# Mutating a nanobody against ribosomal protein bS20

How does a binder grip a helical surface where greasy and charged side chains lie side by side? On the small ribosomal subunit protein bS20 from Bacteroidota, aromatic and aliphatic groups sit among lysines, arginines and glutamates, so a binder must cover the former without stranding the latter away from water.

Target sequence: MANHKSALKRIRSNEAKRLRNRYQAKTTRTFIKRLRNTEDKAAAQELLKEVTSMLDKLAKKNIIHKNNAANKKSKLTKMVNALG

Starting nanobody (VHH): QVQLVETGGGLVQAGGSLRLSCAASGNISSLKAMGWFRQAPGKQRELVAAIHHFGIEMYADSVKGRFTISRDNTKGSVYLQMNSLKPEDTAVYYCAADDQVVFGFDWDYWGRGTQVTVSS

Structure prediction before any mutation:
Amino acid sequence: MANHKSALKRIRSNEAKRLRNRYQAKTTRTFIKRLRNTEDKAAAQELLKEVTSMLDKLAKKNIIHKNNAANKKSKLTKMVNALG
Amino acid sequence: QVQLVETGGGLVQAGGSLRLSCAASGNISSLKAMGWFRQAPGKQRELVAAIHHFGIEMYADSVKGRFTISRDNTKGSVYLQMNSLKPEDTAVYYCAADDQVVFGFDWDYWGRGTQVTVSS
């Protein structure tokens, strides 16, 4: 009885976590796309702050590998620094 | 504190349109995102659309191309234009707001919800 209810609660909790993780990953990809299409340096610097925070959070939650997060942050930072 | 009040729900025929409005009041300058969730009977509450900092819009795949989120910069309101409505869109729609940088299911502020019913 309790084991069945615990298993059902765990299944629902894991599904909720998976949906949250997918949303967060999708949101991060969308912000990165916007950043890559931003030509104004000041606007890009503000957006880079948000993207960096998102990548750090995804890595901390093990949604992406931290090496992938570091690589993306480095490339995006170089891109923003090279603007006008 | 932030208070959210939804309006615009109702009964509509399949193929029809509705526009939901959400008025935000209180300490709204700290908000990073506003959006719409929905919950159909027997289903989990799901994100429908969100508008984030810098005007970035997010949509559930099931509503992409049919629903449009927008925000009135002067009124602190968020809107959901729902076109080409289907019976599967029937749900209680909730306005939500978030003051966090990284978004998830930890949306801090919720309205009471408004019923949308799409008849065939």

Numbering is sequential along each chain, not by an antibody scheme. The structures are computed, and every outcome rests on a predicted interface rather than a measured affinity.

In the starting model, the nanobody's CDR2 lies across target Y23, F31, R34 and their neighbours, while CDR3 reaches L19, R20, Q24 and M54. Binder K32 and D61 form salt bridges with target E50 and K26, respectively. Each trial is compared with the reference, the best design so far.

## Trial 1: H52E and F54H

These CDR2 mutations are predicted to be deleterious. In the reference, binder H52 hydrogen-bonds to target Y23 and touches F31, while binder F54 rests against target E46, L47 and E50. The variant cannot be placed reliably. A carboxylate beside F31 and a more polar ring beside L47 could both be costly.

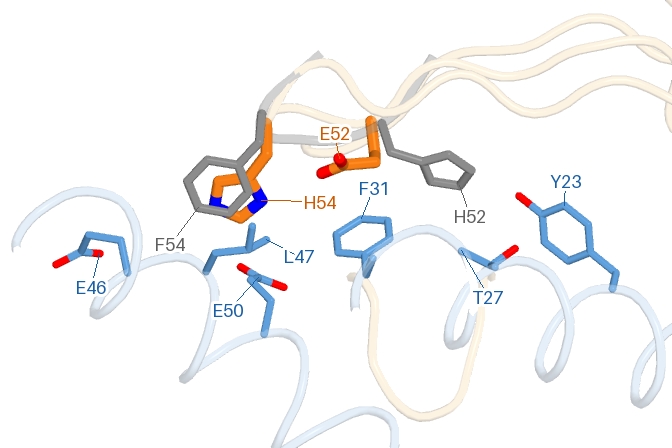
H52E and F54H overlaid on the reference pose near target Y23, F31, L47 and E50, with old side chains gray, new ones orange and target residues blue. Each close-up shows one of several predicted models, with close polar atoms joined by dashes; a bond that most other predictions lack is treated as absent in the text.

## Trial 2: I56L and F103D

This variant scores below the reference. Binder I56, in CDR2, normally contacts target F31 and R34, and F103, in CDR3, spans target Y23 and M54. No dependable binding mode emerges. Aspartate plausibly suits that nonpolar setting poorly, although leucine's different branching may also matter.

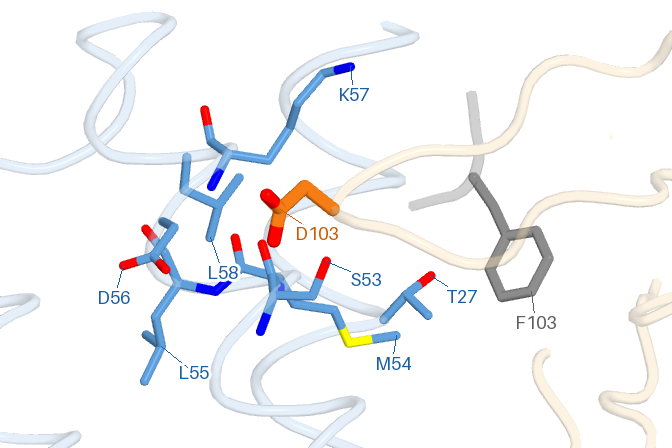
F103D overlaid on the reference pose near target T27, M54 and K57.

## Trial 3: F103A and W107Y

This CDR3 pair is predicted to be neutral and is not kept. A103 gives up the ring's contacts and only grazes target Q24, while Y107 loses tryptophan's faint touch on Y23. Binder V101 and K32 gain packing against target F31 and E50, which may compensate. The ring at 103 appears dispensable here.

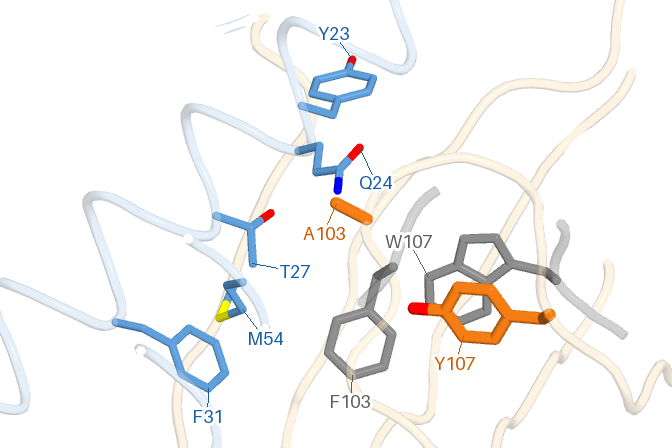
F103A and W107Y with target Y23, Q24 and M54.

## Trial 4: H52F and F105L

The variant is predicted to bind much more tightly and becomes the reference. F52 keeps the contact with target F31 but loses histidine's hydrogen bond to Y23. L105, in CDR3, makes no persistent contact where phenylalanine met target L19 and R20.

The pose also shifts, bringing binder V101 against target F31 and framework Q44 against E15, while binder F54 leaves E50 and M58 leaves T30. A nonpolar ring may suit F31 better than imidazole does, but the contacts explain the gain poorly, and neither mutation can be credited alone.

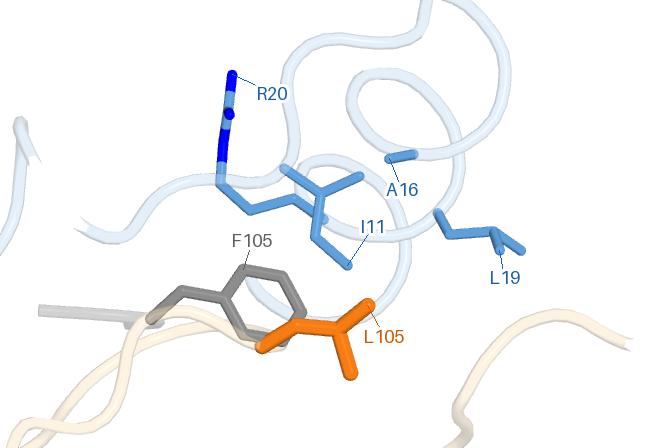
F105L with target A16, L19 and R20.

## Trial 5: I56D and L105I

Together these score far below the reference, and the model finds no convincing pose. L105 had little contact to lose, so suspicion falls on position 56. Aspartate might in principle pair with target R34, but it replaces the hydrocarbon covering F31.

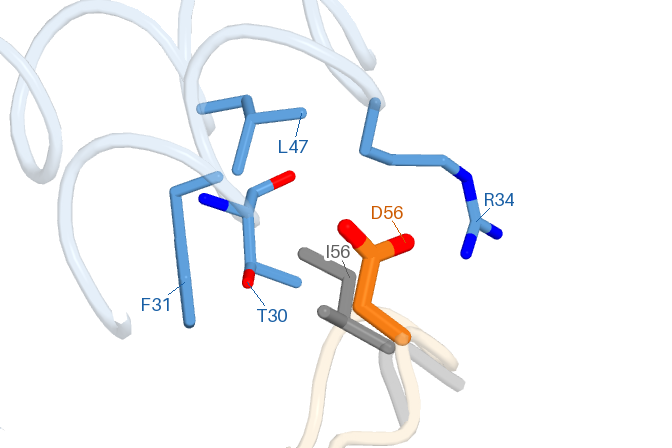
I56D overlaid on the reference pose near target T30, F31 and R34.

## Trial 6: F52P and H53T

The prediction is strongly deleterious. Binder F52 and H53 had been touching target F31 and E50, respectively, and the variant has no trustworthy placement. Proline removes both the ring and a backbone NH, so it could cost packing and distort CDR2 at once.

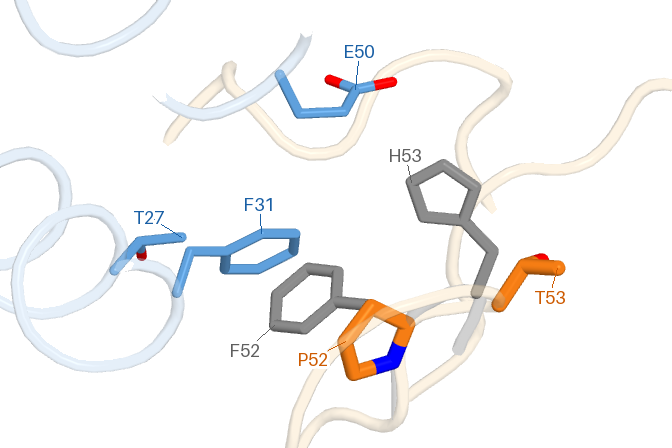
F52P and H53T overlaid on the reference pose near target T27, F31 and E50.

## Trial 7: F52I and F103W

Much weaker binding is predicted for this pair. With the pose uncertain, only the old contacts can guide us. Isoleucine may not reproduce the flat face that F52 offers target F31, and tryptophan may be too large where F103 fits among target Q24, M54 and K57.

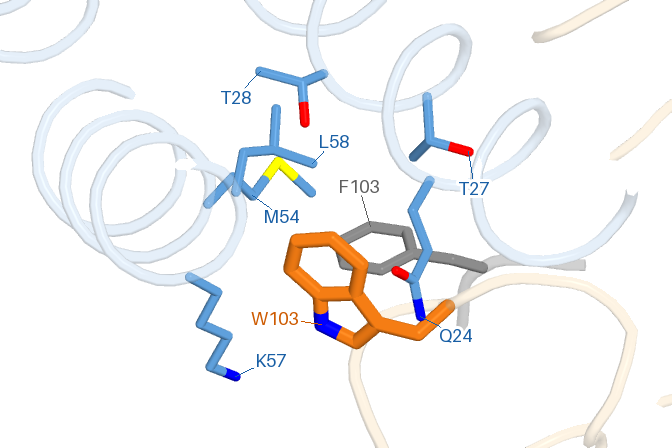
F103W with target Q24, M54 and K57.

## Trial 8: F54Y and D108E

The variant scores about level with the reference, which stays. Binder Y54 retains the backbone hydrogen bond to target R34 and the contact with L47, but loses E46. Position 108, in CDR3, stays off the target with either acid. Elsewhere, small changes seem to cancel: binder D61 gains a salt bridge to target R22, for instance, while H53 leaves E50.

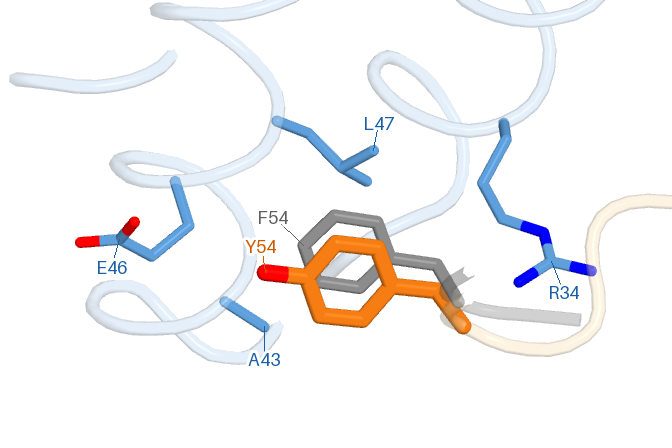
F54Y with target R34, E46 and L47.

## Trial 9: I56Y and V101Y

These mutations are predicted to be highly deleterious. Binder I56 and V101 both touch target F31 in the reference, with V101 also reaching M54. Two tyrosines may crowd this patch, though no pose is firm enough to show it.

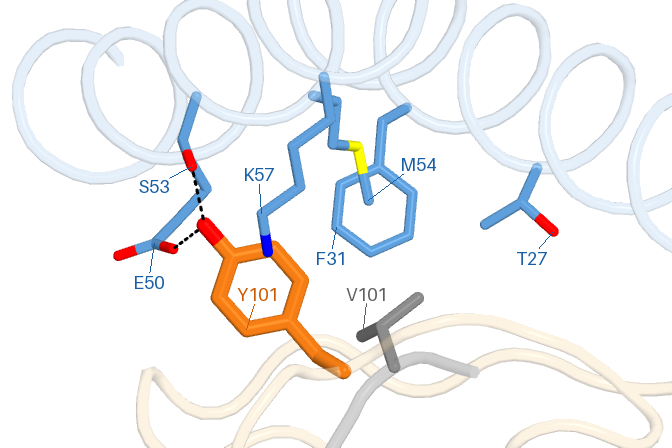
V101Y with target T27, F31, E50 and M54.

## Trial 10: I56Y and D108T

This combination falls far below the reference and yields no reliable complex. D108 had no lasting target contact, and both variants carrying Y56 fare badly. The likeliest reading is that tyrosine cannot take isoleucine's place against target F31 and R34.

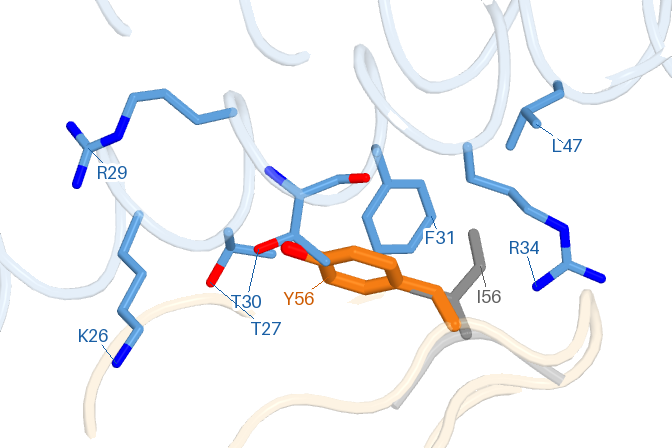
I56Y overlaid on the reference pose near target T30, F31 and R34.

## Trial 11: H53T and V102L

The pair is predicted to be beneficial and is carried forward. Binder V102, in CDR3, had no stable contact, whereas L102 nestles among target Q24, T27, M54 and K57 and adds a backbone hydrogen bond to Q24. Neighbouring F103 lets go of M54, and T53 trades the contact with target E50 for a brush against F31.

Leucine's extra reach is the plausible source of the gain, though it is not tested alone. The tolerance of T53 here also points to proline as the problem in trial 6.

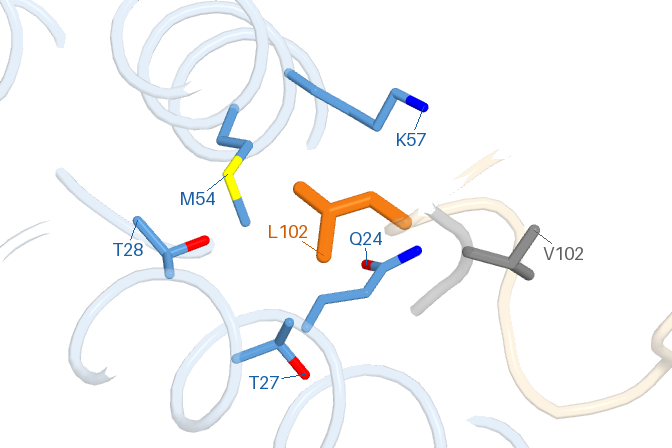
V102L with target Q24, T27, M54 and K57.

## Trial 12: G55D and V101I

Scoring above the reference, this variant replaces it. Binder I101 keeps valine's backbone hydrogen bond to target Y23 and its contact with F31, and now reaches E50 too. D55, in CDR2, preserves glycine's backbone bond to target R34 without forming a salt bridge.

Binder W107 settles against target Y23, while the salt bridge from binder K32 to target E50 disappears. Fuller packing may outweigh that exposed ion pair.

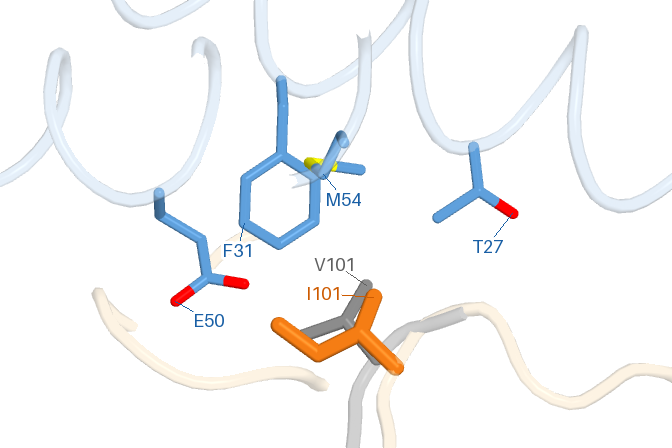
V101I with target T27, F31, E50 and M54.

## Trial 13: F52Y and D55L

The variant is predicted to bind far more weakly. By now, reference F52 touches target Y23, T27 and F31. Y52 keeps the last two and hydrogen-bonds to Y23, and L55 retains the backbone bond to R34. The K32 salt bridge returns, but binder L105 loses target L19 and W107 loses Y23.

The hydroxyl may disturb the packing around Y23, or the acid at 55 may have been useful near R34. These modest contact changes do not fully explain so large a drop.

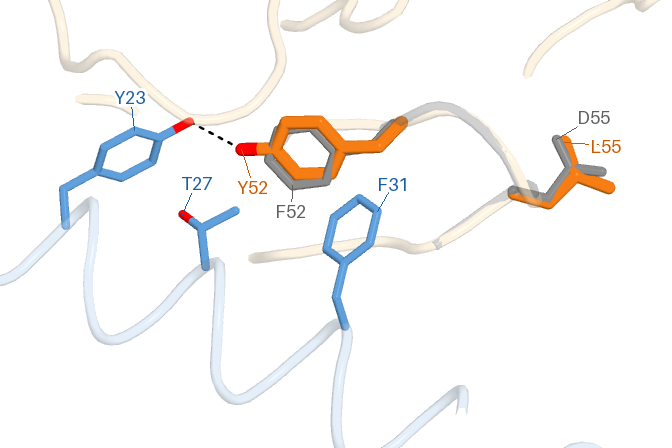
F52Y and D55L with target Y23, T27 and F31.

## Trial 14: L102F and G104A

The predicted effect of these CDR3 mutations is deleterious. F102 still holds target Q24 and M54, but exchanges T27 for K57. A104 presses against target R20 and Y23, which glycine only skimmed. Binder F52 and W107 both lose Y23, suggesting that the added bulk displaces established contacts.

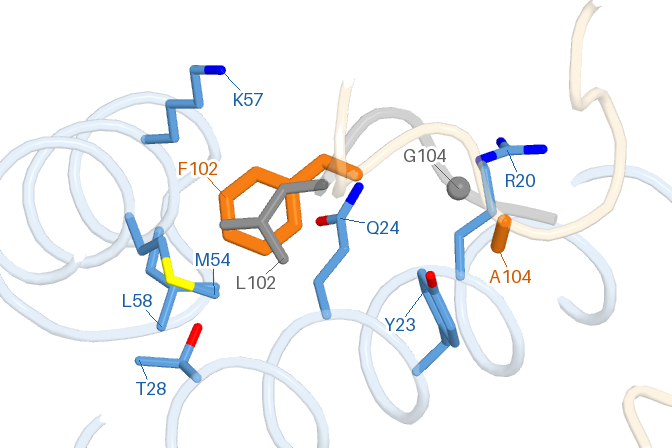
L102F and G104A with target R20, Y23, Q24, M54 and K57.

## Trial 15: I101H and L105I

This design scores below the reference. H101 gains a hydrogen bond to target E50 and a contact with M54, but loses the backbone bond to Y23. I105 touches target L19 and Y23 just as leucine did. Binder L102 loses its packing against Q24 and T27, and F52 leaves Y23, so the new polar bond seems to come at the expense of the surrounding fit.

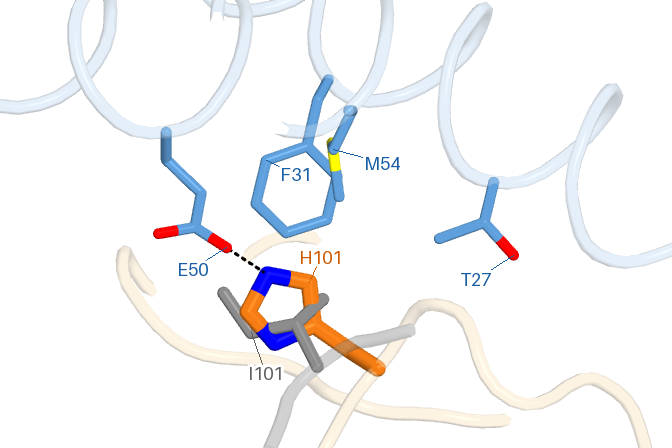
I101H with target F31, E50 and M54.

## Trial 16: F52L and I56L

Predicted binding is much weaker with these two leucines. L52 keeps only target F31, giving up Y23 and T27, while L56 adds T30 to isoleucine's contacts. Backbone hydrogen bonds from binder D55, I101 and L102 to target R34, Y23 and Q24 all vanish. Although the side chains stay hydrophobic, their altered shapes apparently unseat both loops.

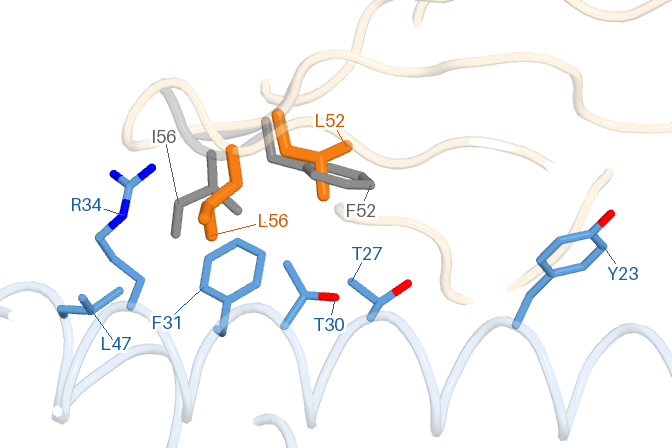
F52L and I56L with target Y23, T27, T30, F31 and R34.

## The final design and what bS20 asks of a binder

The best design comes from trial 12 and carries H52F, H53T, G55D, V101I, V102L and F105L. It scores far above the start, with a confidently predicted interface.

Final sequence: QVQLVETGGGLVQAGGSLRLSCAASGNISSLKAMGWFRQAPGKQRELVAAIFTFDIEMYADSVKGRFTISRDNTKGSVYLQMNSLKPEDTAVYYCAADDQILFGLDWDYWGRGTQVTVSS

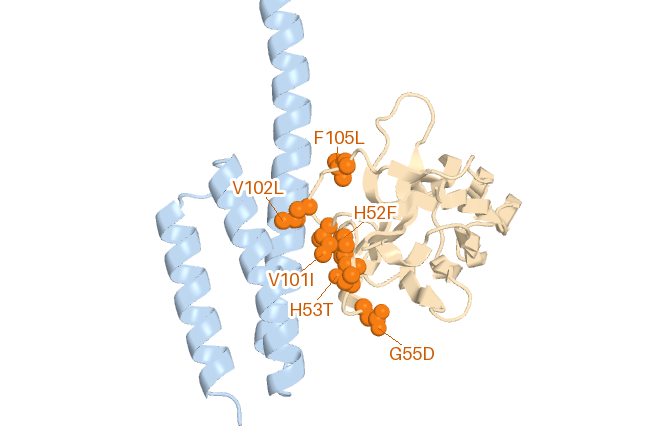
The final complex, with the target pale blue, the binder pale orange and side chains that differ from the start as orange spheres.

The predictions favor closely fitted hydrophobic cover over target Y23, T27, F31 and M54. Because mutations come in pairs, individual preferences remain inferences. In the binder, they point to phenylalanine at 52, isoleucine at 56 and 101 flanking target F31, and leucine at 102 between target Q24 and M54. Binder L47, M58, L105 and W107 surround target Y23, and either phenylalanine or tyrosine serves at 54, against target L47.

The polar anchors are mostly backbone hydrogen bonds: binder 54 and 55 to target R34, 59 to K26, 101 to Y23, and 102 and 103 to Q24. Binder D61 adds a salt bridge to K26.

The predictions argue against charge at binder 52, 56 or 103, against even conservative replacements for F52 and I56, and against extra bulk at 101 through 104 in the final design. New side-chain hydrogen bonds to target Y23 or E50 do not appear to repay the packing lost around them.